# Shaping a nanobody against SdhE

The target is the FAD assembly factor SdhE, from Pseudomonadota.

Target sequence: MIKKMDAYRKKIIFRSNHRGIKEMDLILGNYAKNNVERMNDKELKMFDDLIDIPDPELFEWFSNRGTQDIPSKFKDLVNDILLKIVK

Starting nanobody, numbered sequentially along the chain: QVQLVESGGGLVQAGGSLRLSCAASGFTPPPLVMAWYRQAPGKEREWVAAIVVSNGVTKYADSVKGRFTISRDNAKNTVYLQMNSLKPEDTAVYYCYVYSGRDYWGQGTQVTVSA

A model of the two together, with the target as the first chain:
Amino acid sequence: MIKKMDAYRKKIIFRSNHRGIKEMDLILGNYAKNNVERMNDKELKMFDDLIDIPDPELFEWFSNRGTQDIPSKFKDLVNDILLKIVK
Amino acid sequence: QVQLVESGGGLVQAGGSLRLSCAASGFTPPPLVMAWYRQAPGKEREWVAAIVVSNGVTKYADSVKGRFTISRDNAKNTVYLQMNSLKPEDTAVYYCYVYSGRDYWGQGTQVTVSA
Repeated sequence: MIKKMDAYRKKIIFRSNHRGIKEMDLILGNYAKNNVERMNDKELKMFDDLIDIPDPELFEWFSNRGTQDIPSKFKDLVNDILLKIVK
Repeated sequence: QVQLVESGGGLVQAGGSLRLSCAASGFTPPPLVMAWYRQAPGKEREWVAAIVVSNGVTKYADSVKGRFTISRDNAKNTVYLQMNSLKPEDTAVYYCYVYSGRDYWGQGTQVTVSA
């Protein structure tokens, strides 16, 4: 598929690229641009929920500064985002 | 200051093994992701393997699954690539990669696999 993304996916990509912290902008923005179009509804809802979390809290999850309080529902998504930095 | 130092490259016969090391120093906080890439002559640099530093989760390119293993020494910020069952197609310069807020690249180490 390939054509026009729906408005929901466009909003998610926009929110991912317009964050209050530059590192979160880069990590989430690049991931969203490369992955949101092909997410199924369950994956998309999970990603939407992730990007609703405030950047200071997200930054702790994505920084290696010692937080391990990632909710279990987000652990796999956070790992996928991190692993796809190297793609 | 940040440094990435690769070692372990060399010449090996097909079917052989090599272990690459990459010592990462000067990262504060510690890296988020460490990885290996390789570049064969005349080809684009390609990703080989990655490890998430906080929990050890790994991912591999299909071409190396079952033959290569990425691992990390948590105490030393050192990542390894154990390469088994080497093929001539694995001949390349292997680069250490670290993500810690931005990309960091090592100088590369040559791996040559002779038929």

All structures and outcomes here come from computation, and none has been measured in an experiment.

## Across the binding loops

What happens when the starting nanobody takes P30D + G101L? The pair is expected to help, so this design becomes the incumbent, the best so far and the base for the next step. In CDR1, Pro30 rests against the target's Asn64, whereas Asp30 forms a salt bridge with its Arg65. In CDR3, Gly101 only grazes the target's Glu23, while leucine has a side chain to lay against both Glu23 and Ile27. Either change could be responsible.

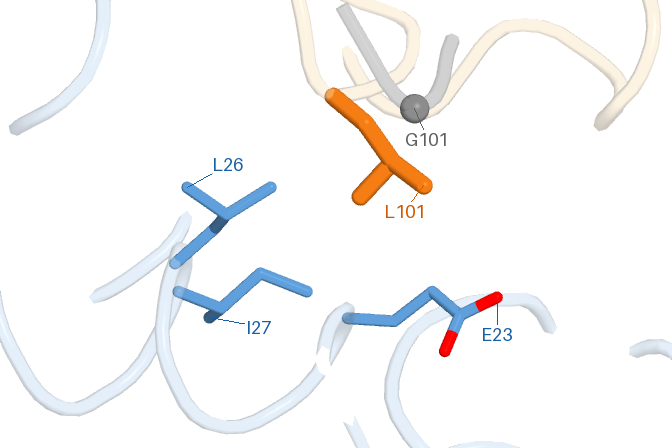
G101L beside the target's Glu23, Leu26 and Ile27, with the old side chain gray, the new one orange and target residues blue. These views use one predicted model apiece and draw its polar contacts as dashes; only those that persist from model to model count as bonds in the text.

What does V52I do in CDR2? The design is predicted to bind more tightly, and Ile52 stays. It keeps valine's contacts with the target's Leu82 and Leu83 and also reaches Asn79, which the binder's Val57 lets go. The extra carbon probably fills out the fit against this largely hydrophobic stretch of helix.

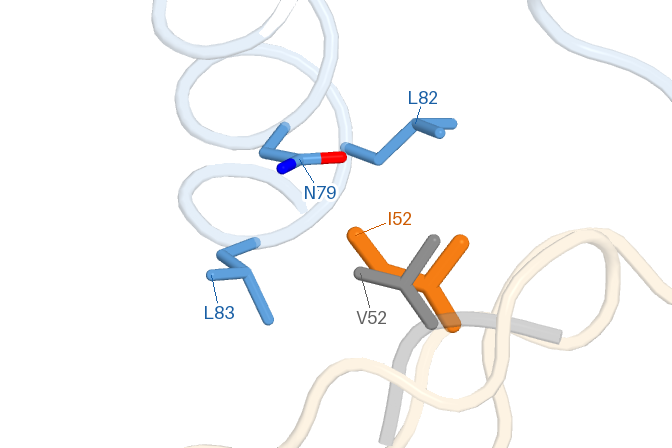
V52I with the target's Asn79, Leu82 and Leu83.

How about P31Y + S54R? Together they are predicted to stabilize the complex, and both carry forward. Ser54 in CDR2 hardly reaches the target, but Arg54 hydrogen-bonds to the backbone of its Glu60, Trp61, Gly66 and Gln68 and lies against Trp61 and Ile70. Arginine's long, donor-rich side chain suits exposed backbone carbonyls. In CDR1, Tyr31 makes a backbone hydrogen bond to the target's Asn64 where proline had no lasting contact, and Asp30 gains one to the target's Ser63.

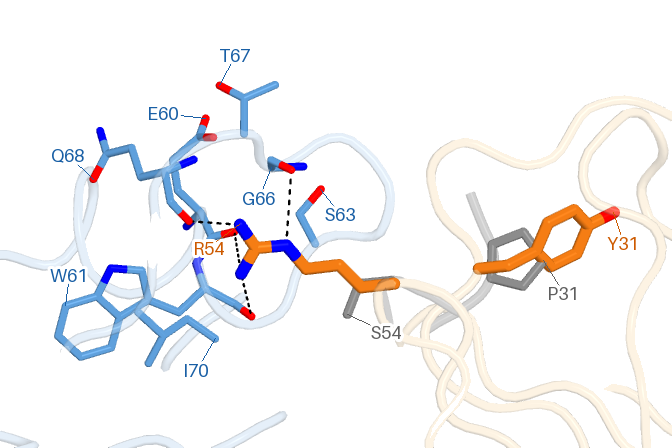
S54R and P31Y, with target residues including Glu60, Trp61, Gly66 and Gln68.

## CDR1 and CDR3

Where does P29A + Y99M leave the design? It is predicted to bind much more weakly, so the incumbent stands. Position 29 has little contact before or after. Met99 touches the target's Ile85 as tyrosine does, but the binder's Leu101 loses the target's Ile27. The missing ring may have supported this part of CDR3, though the contacts alone hardly explain so large a drop.

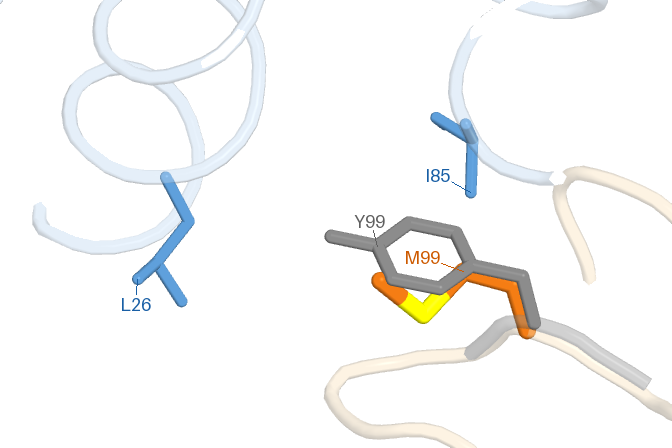
Y99M near the target's Leu26 and Ile85.

What comes of P29F + L32P + L101R? This trio is expected to help a great deal and becomes the incumbent. Arg101 stretches along the target's Lys22, Glu23 and Leu26 and forms a salt bridge with Glu23, a charge pairing leucine cannot offer. Pro32 keeps the target's Leu82 but gives up Ile27, which the binder's Tyr99 now touches. Phe29 merely brushes the target's Glu23. The salt bridge is an appealing explanation, but this step cannot divide the credit.

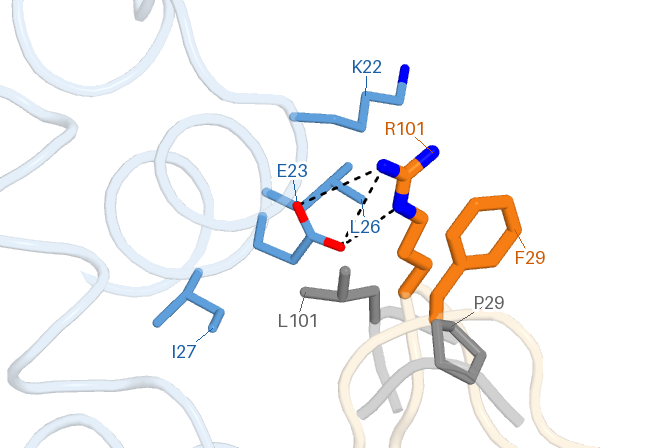
L101R and P29F, with the target's Lys22, Glu23, Leu26 and Ile27.

Does Y97F make a difference? Predicted binding is about the same, and the incumbent keeps Tyr97. Both rings sit against the target's Val86, suggesting that the hydroxyl adds little at this CDR3 position.

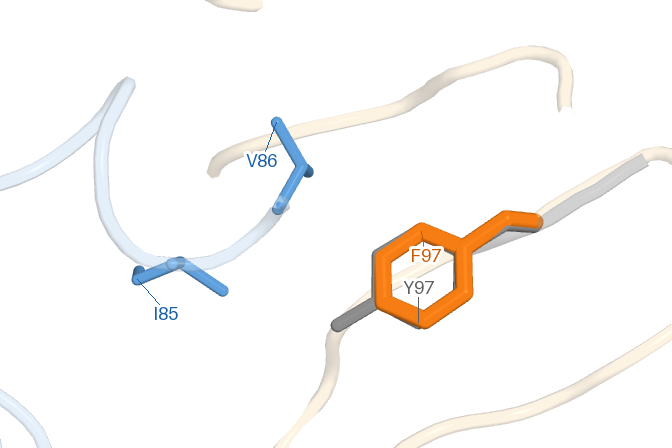
Y97F beside the target's Ile85 and Val86.

And D30E + Y99V + R101P? The combination is predicted to destabilize the complex severely and is dropped. Pro101 loses the salt bridge to the target's Glu23 and scarcely meets Leu26, while Val99 holds the target's Ile85 but not Ile27. The longer Glu30 trades contact with the target's Phe59 for a salt bridge to Arg65, which seems not to make up for a thinner CDR3 interface.

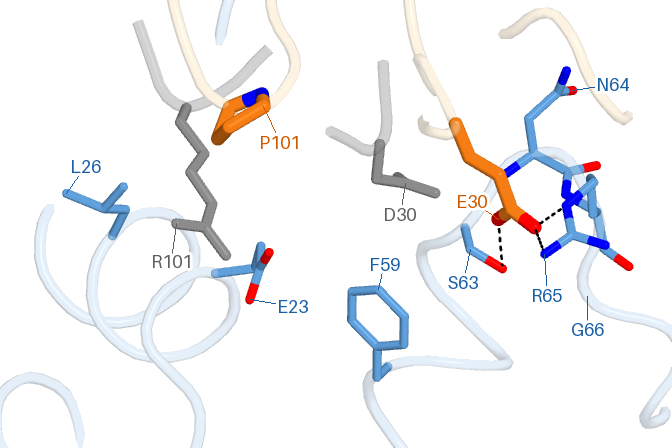
D30E and R101P, with target residues including Glu23, Leu26, Ser63 and Arg65.

## CDR2 and the neighboring loops

What is the effect of N55E + V57A + Y99A? These changes are expected to hurt badly, and none is kept. Glu55 replaces a hydrogen bond to the target's Asn79 with a salt bridge to its Lys75, and position 57 remains marginal. Ala99 is too short to cover the target's Ile27 and only skims Ile85. The binder's Arg54 also slips away from the target's Trp61 and Ile70. Again, a new salt bridge comes with losses elsewhere.

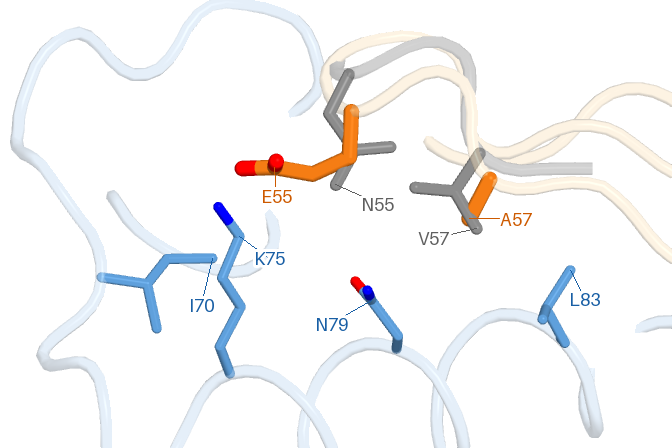
N55E and V57A, with the target's Ile70, Lys75, Asn79 and Leu83.

How does R54N + Y97W fare? Much weaker binding is predicted, leaving the incumbent in place. Asn54 reaches the target's Ser63 backbone and Asn64 but gives up arginine's whole hydrogen-bond network. Trp97 adds the target's Ile85 to its contact with Val86. Losing arginine looks the likelier cause, although the bulkier ring could also be a poor fit.

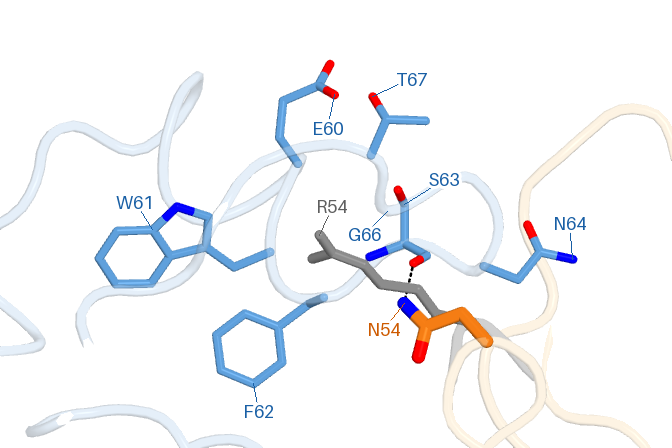
R54N, with target residues including Glu60, Trp61, Ser63 and Asn64.

What about I52A alone? It is predicted to destabilize the complex greatly, so isoleucine remains. Alanine retains the target's Leu82 but loses Asn79 and Leu83. Farther away, the binder's framework Tyr37 loses its hydrogen bond to the target's Val86 backbone. With isoleucine ahead of both valine and alanine, this site appears to reward enough hydrophobic bulk to span the helix surface.

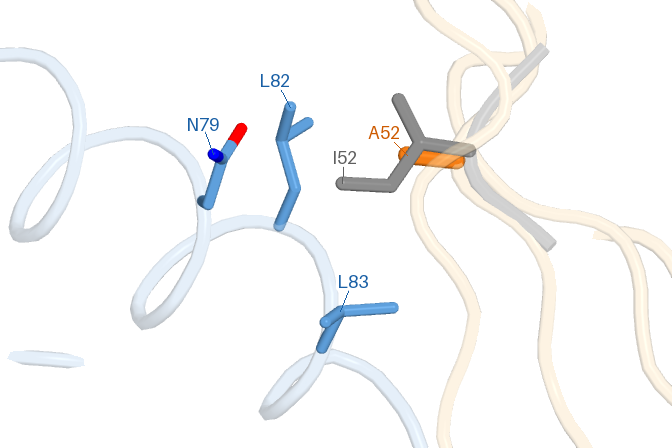
I52A against the target's Asn79, Leu82 and Leu83.

Does F29Y + K59M shift the prediction? It is expected neither to help nor to hurt appreciably, and the incumbent stays. Tyr29 is as peripheral as phenylalanine. Met59 in CDR2 leans on the target's Leu83 just as lysine does, so that contact probably relies on the side chain's nonpolar length more than its charge.

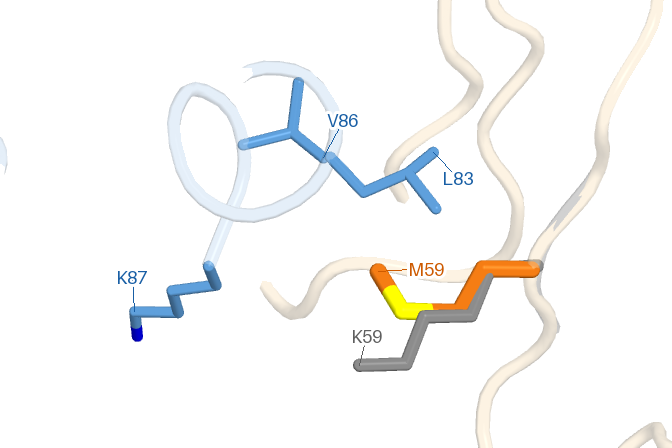
K59M near the target's Leu83, Val86 and Lys87.

## CDR1 and the surrounding surface

What follows from V33P + A35S + Y97N? The set is expected to hurt severely and is discarded. The model cannot place this variant on the target with confidence, so its contacts cannot be read. In the incumbent, Val33 meets the target's Leu82, while Ala35 and Tyr97 meet its Val86. Polar replacements may suit that greasy patch poorly, and proline could distort the binder's backbone.

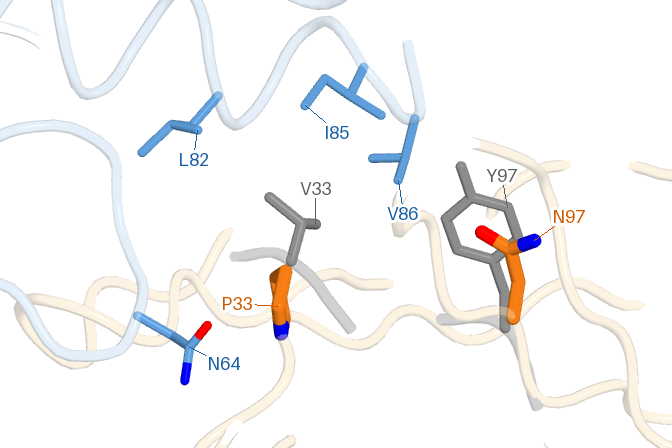
V33P and Y97N, laid onto the earlier design's pose, with the target's Asn64, Leu82, Ile85 and Val86.

How does the design respond to F29R + R54S? It is predicted to bind far more weakly, and neither change is adopted. Arg29, like phenylalanine, only grazes the target's Glu23. Ser54 touches the target's Asn64 but loses the backbone hydrogen bonds and the contacts with Trp61 and Ile70. As with asparagine, a short polar residue seems unable to stand in for Arg54.

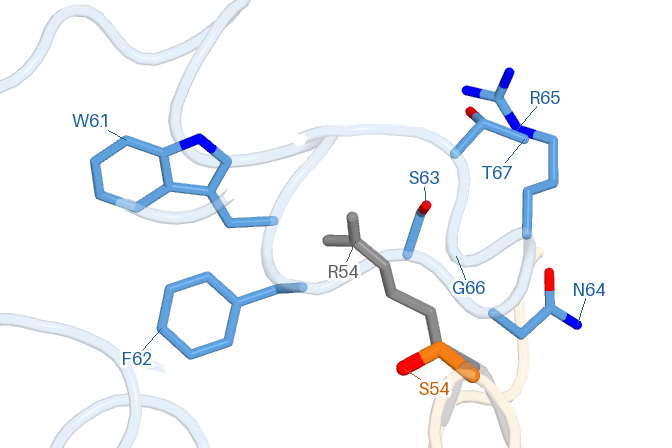
R54S, with target residues including Trp61, Ser63, Asn64 and Gly66.

What does V33S + A35N bring? A large destabilization of the complex is predicted, so the incumbent holds. Ser33 swaps nonpolar contact with the target's Leu82 for a hydrogen bond to its backbone, and Asn35 loses alanine's hold on the target's Val86. The binder's Asp30 and Tyr31 shed contacts too. One plausible reading is that polar groups are costly to bury against these hydrophobic side chains.

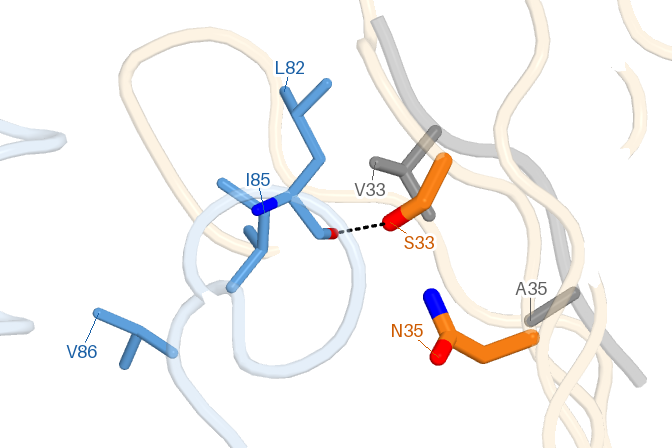
V33S and A35N beside the target's Leu82, Ile85 and Val86.

## Positions 29 to 31, 101 and their company

What does R101H do by itself? It is expected to hurt substantially, and arginine is retained. Histidine hydrogen-bonds to the target's Glu23 but loses the salt bridge and the contacts with Lys22 and Leu26, while the binder's Tyr99 parts from the target's Ile27. This single change shows that position 101 matters to the prediction, probably through both reach and positive charge.

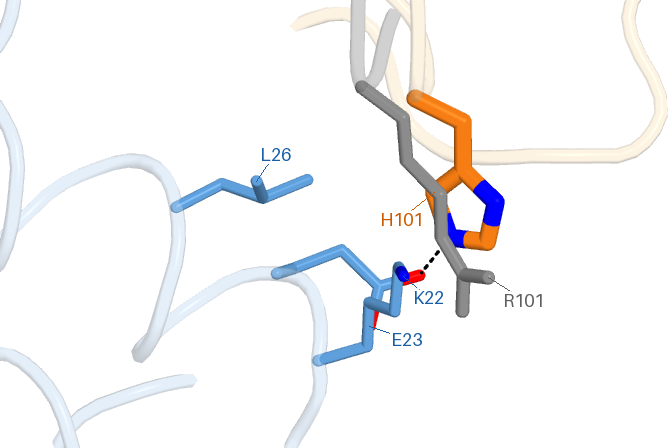
R101H with the target's Lys22, Glu23 and Leu26.

And F29Y on its own? Predicted binding is essentially unchanged, so Phe29 stays. Either ring makes only glancing contact with the target's Glu23. Since adding K59M to this change was also neutral, both substitutions appear tolerated.

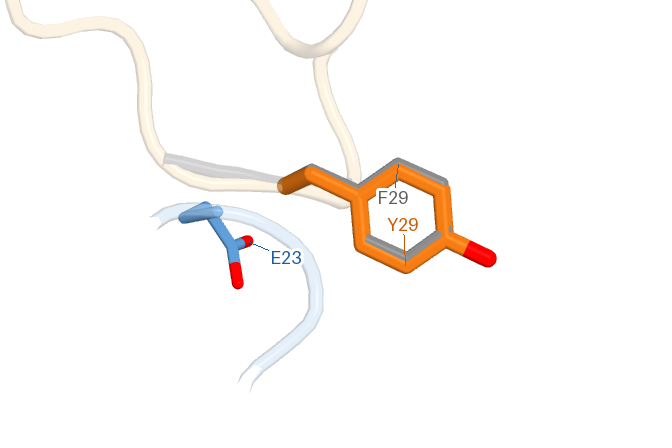
F29Y near the target's Glu23.

How does Y31F + Y99M turn out? The pair is predicted to destabilize the complex markedly and is set aside. Phe31 loses the backbone hydrogen bond and most of its contact with the target's Asn64. Met99 keeps the target's Ile85 but not Ile27, and the binder's Arg101 comes off the target's Leu26. Every design replacing Tyr99 has done much worse, which suggests its broad ring matters, though other changes have always come along.

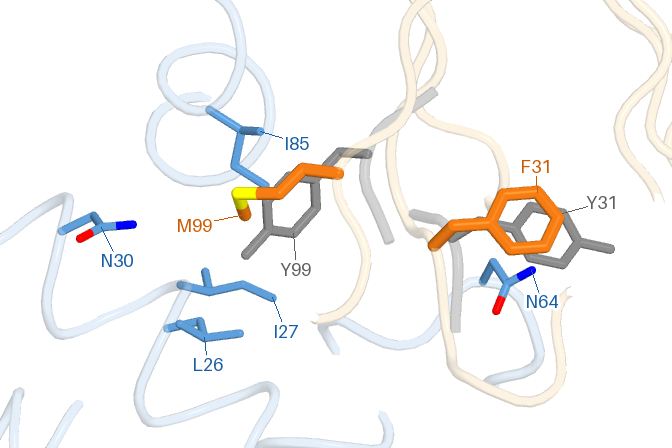
Y99M and Y31F, with target residues including Leu26, Ile27, Asn64 and Ile85.

What happens with D30Q + I52H + Y97W? Binding is predicted to be much weaker, and the incumbent is unchanged. No reliable placement on the target emerges, so any explanation is tentative. Histidine puts a polar ring where Ile52 meets the target's Leu82 and Leu83, glutamine lengthens and neutralizes position 30, and tryptophan may crowd the target's Val86.

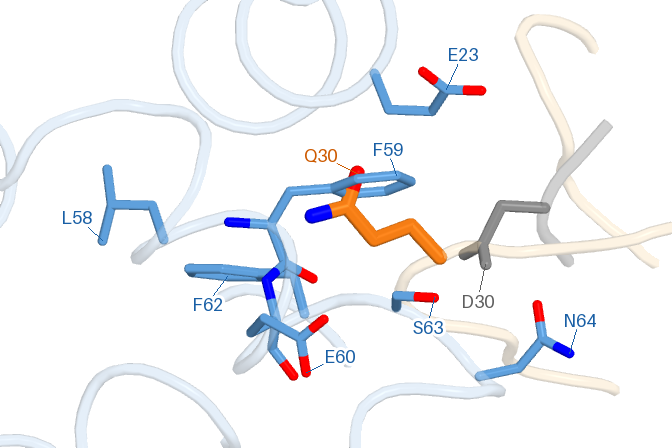
D30Q, laid onto the earlier design's pose, with target residues including Phe59, Ser63 and Asn64.

Where does D30N + Y31H + R101Y land? It is expected to hurt, though less than the preceding step, and is not carried forward. Asn30 and His31 largely preserve the contacts with the target's Phe59, Ser63 and Asn64. Tyr101 still lies along the target's Lys22 and Leu26 but no longer engages Glu23. The lost salt bridge is a plausible cause, though this step does not isolate it.

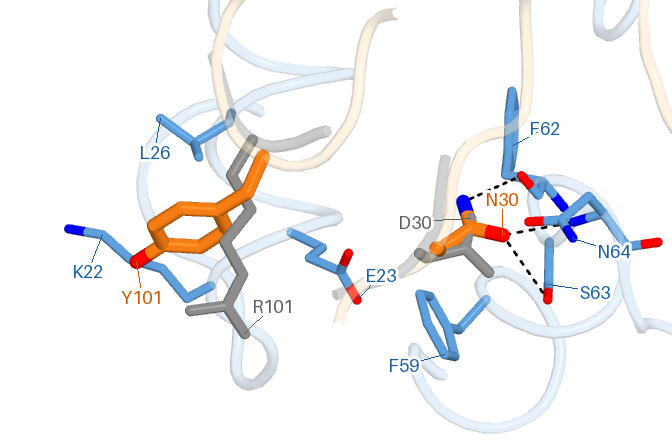
D30N and R101Y, with target residues including Lys22, Glu23, Leu26 and Ser63.

## The whole interface

The best design is the incumbent from the fifth step, which differs from the start by P29F + P30D + P31Y + L32P + V52I + S54R + G101R. It is predicted to bind far more tightly than the starting nanobody, with a confidently modelled interface.

Its sequence: QVQLVESGGGLVQAGGSLRLSCAASGFTFDYPVMAWYRQAPGKEREWVAAIIVRNGVTKYADSVKGRFTISRDNAKNTVYLQMNSLKPEDTAVYYCYVYSRRDYWGQGTQVTVSA

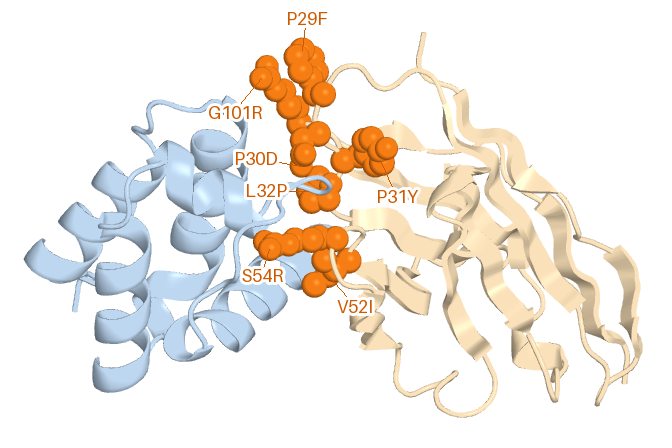
The final complex, with the target pale blue, the binder pale orange and the side chains that differ from the start as orange spheres.

So what does SdhE want from a binder? The predictions favor a nonpolar surface over the target's Leu82, Leu83, Ile85 and Val86. On the binder, that means isoleucine at 52, small hydrophobic residues at 33 and 35, and tyrosine or phenylalanine at 97, supported by framework Tyr37 and Trp47. Tyr99 extends the cover to the target's Ile27.

Around that patch, they favor long, positively charged side chains: Arg101 to pair with the target's Glu23, and Arg54 to hydrogen-bond with its backbone between Glu60 and Gln68. The binder's Asp30 and Tyr31 hold the target's Ser63 and Asn64. Single changes support Ile52 and Arg101 most directly, while the case for 30, 31, 33, 35, 54 and 99 rests on combinations. There is some latitude at the binder's 29 and 59.

The predictions argue against shrinking the binder's 52, 54 or 99, putting polar residues against the hydrophobic helix, removing the charge at 101, or giving up established contacts for a new salt bridge.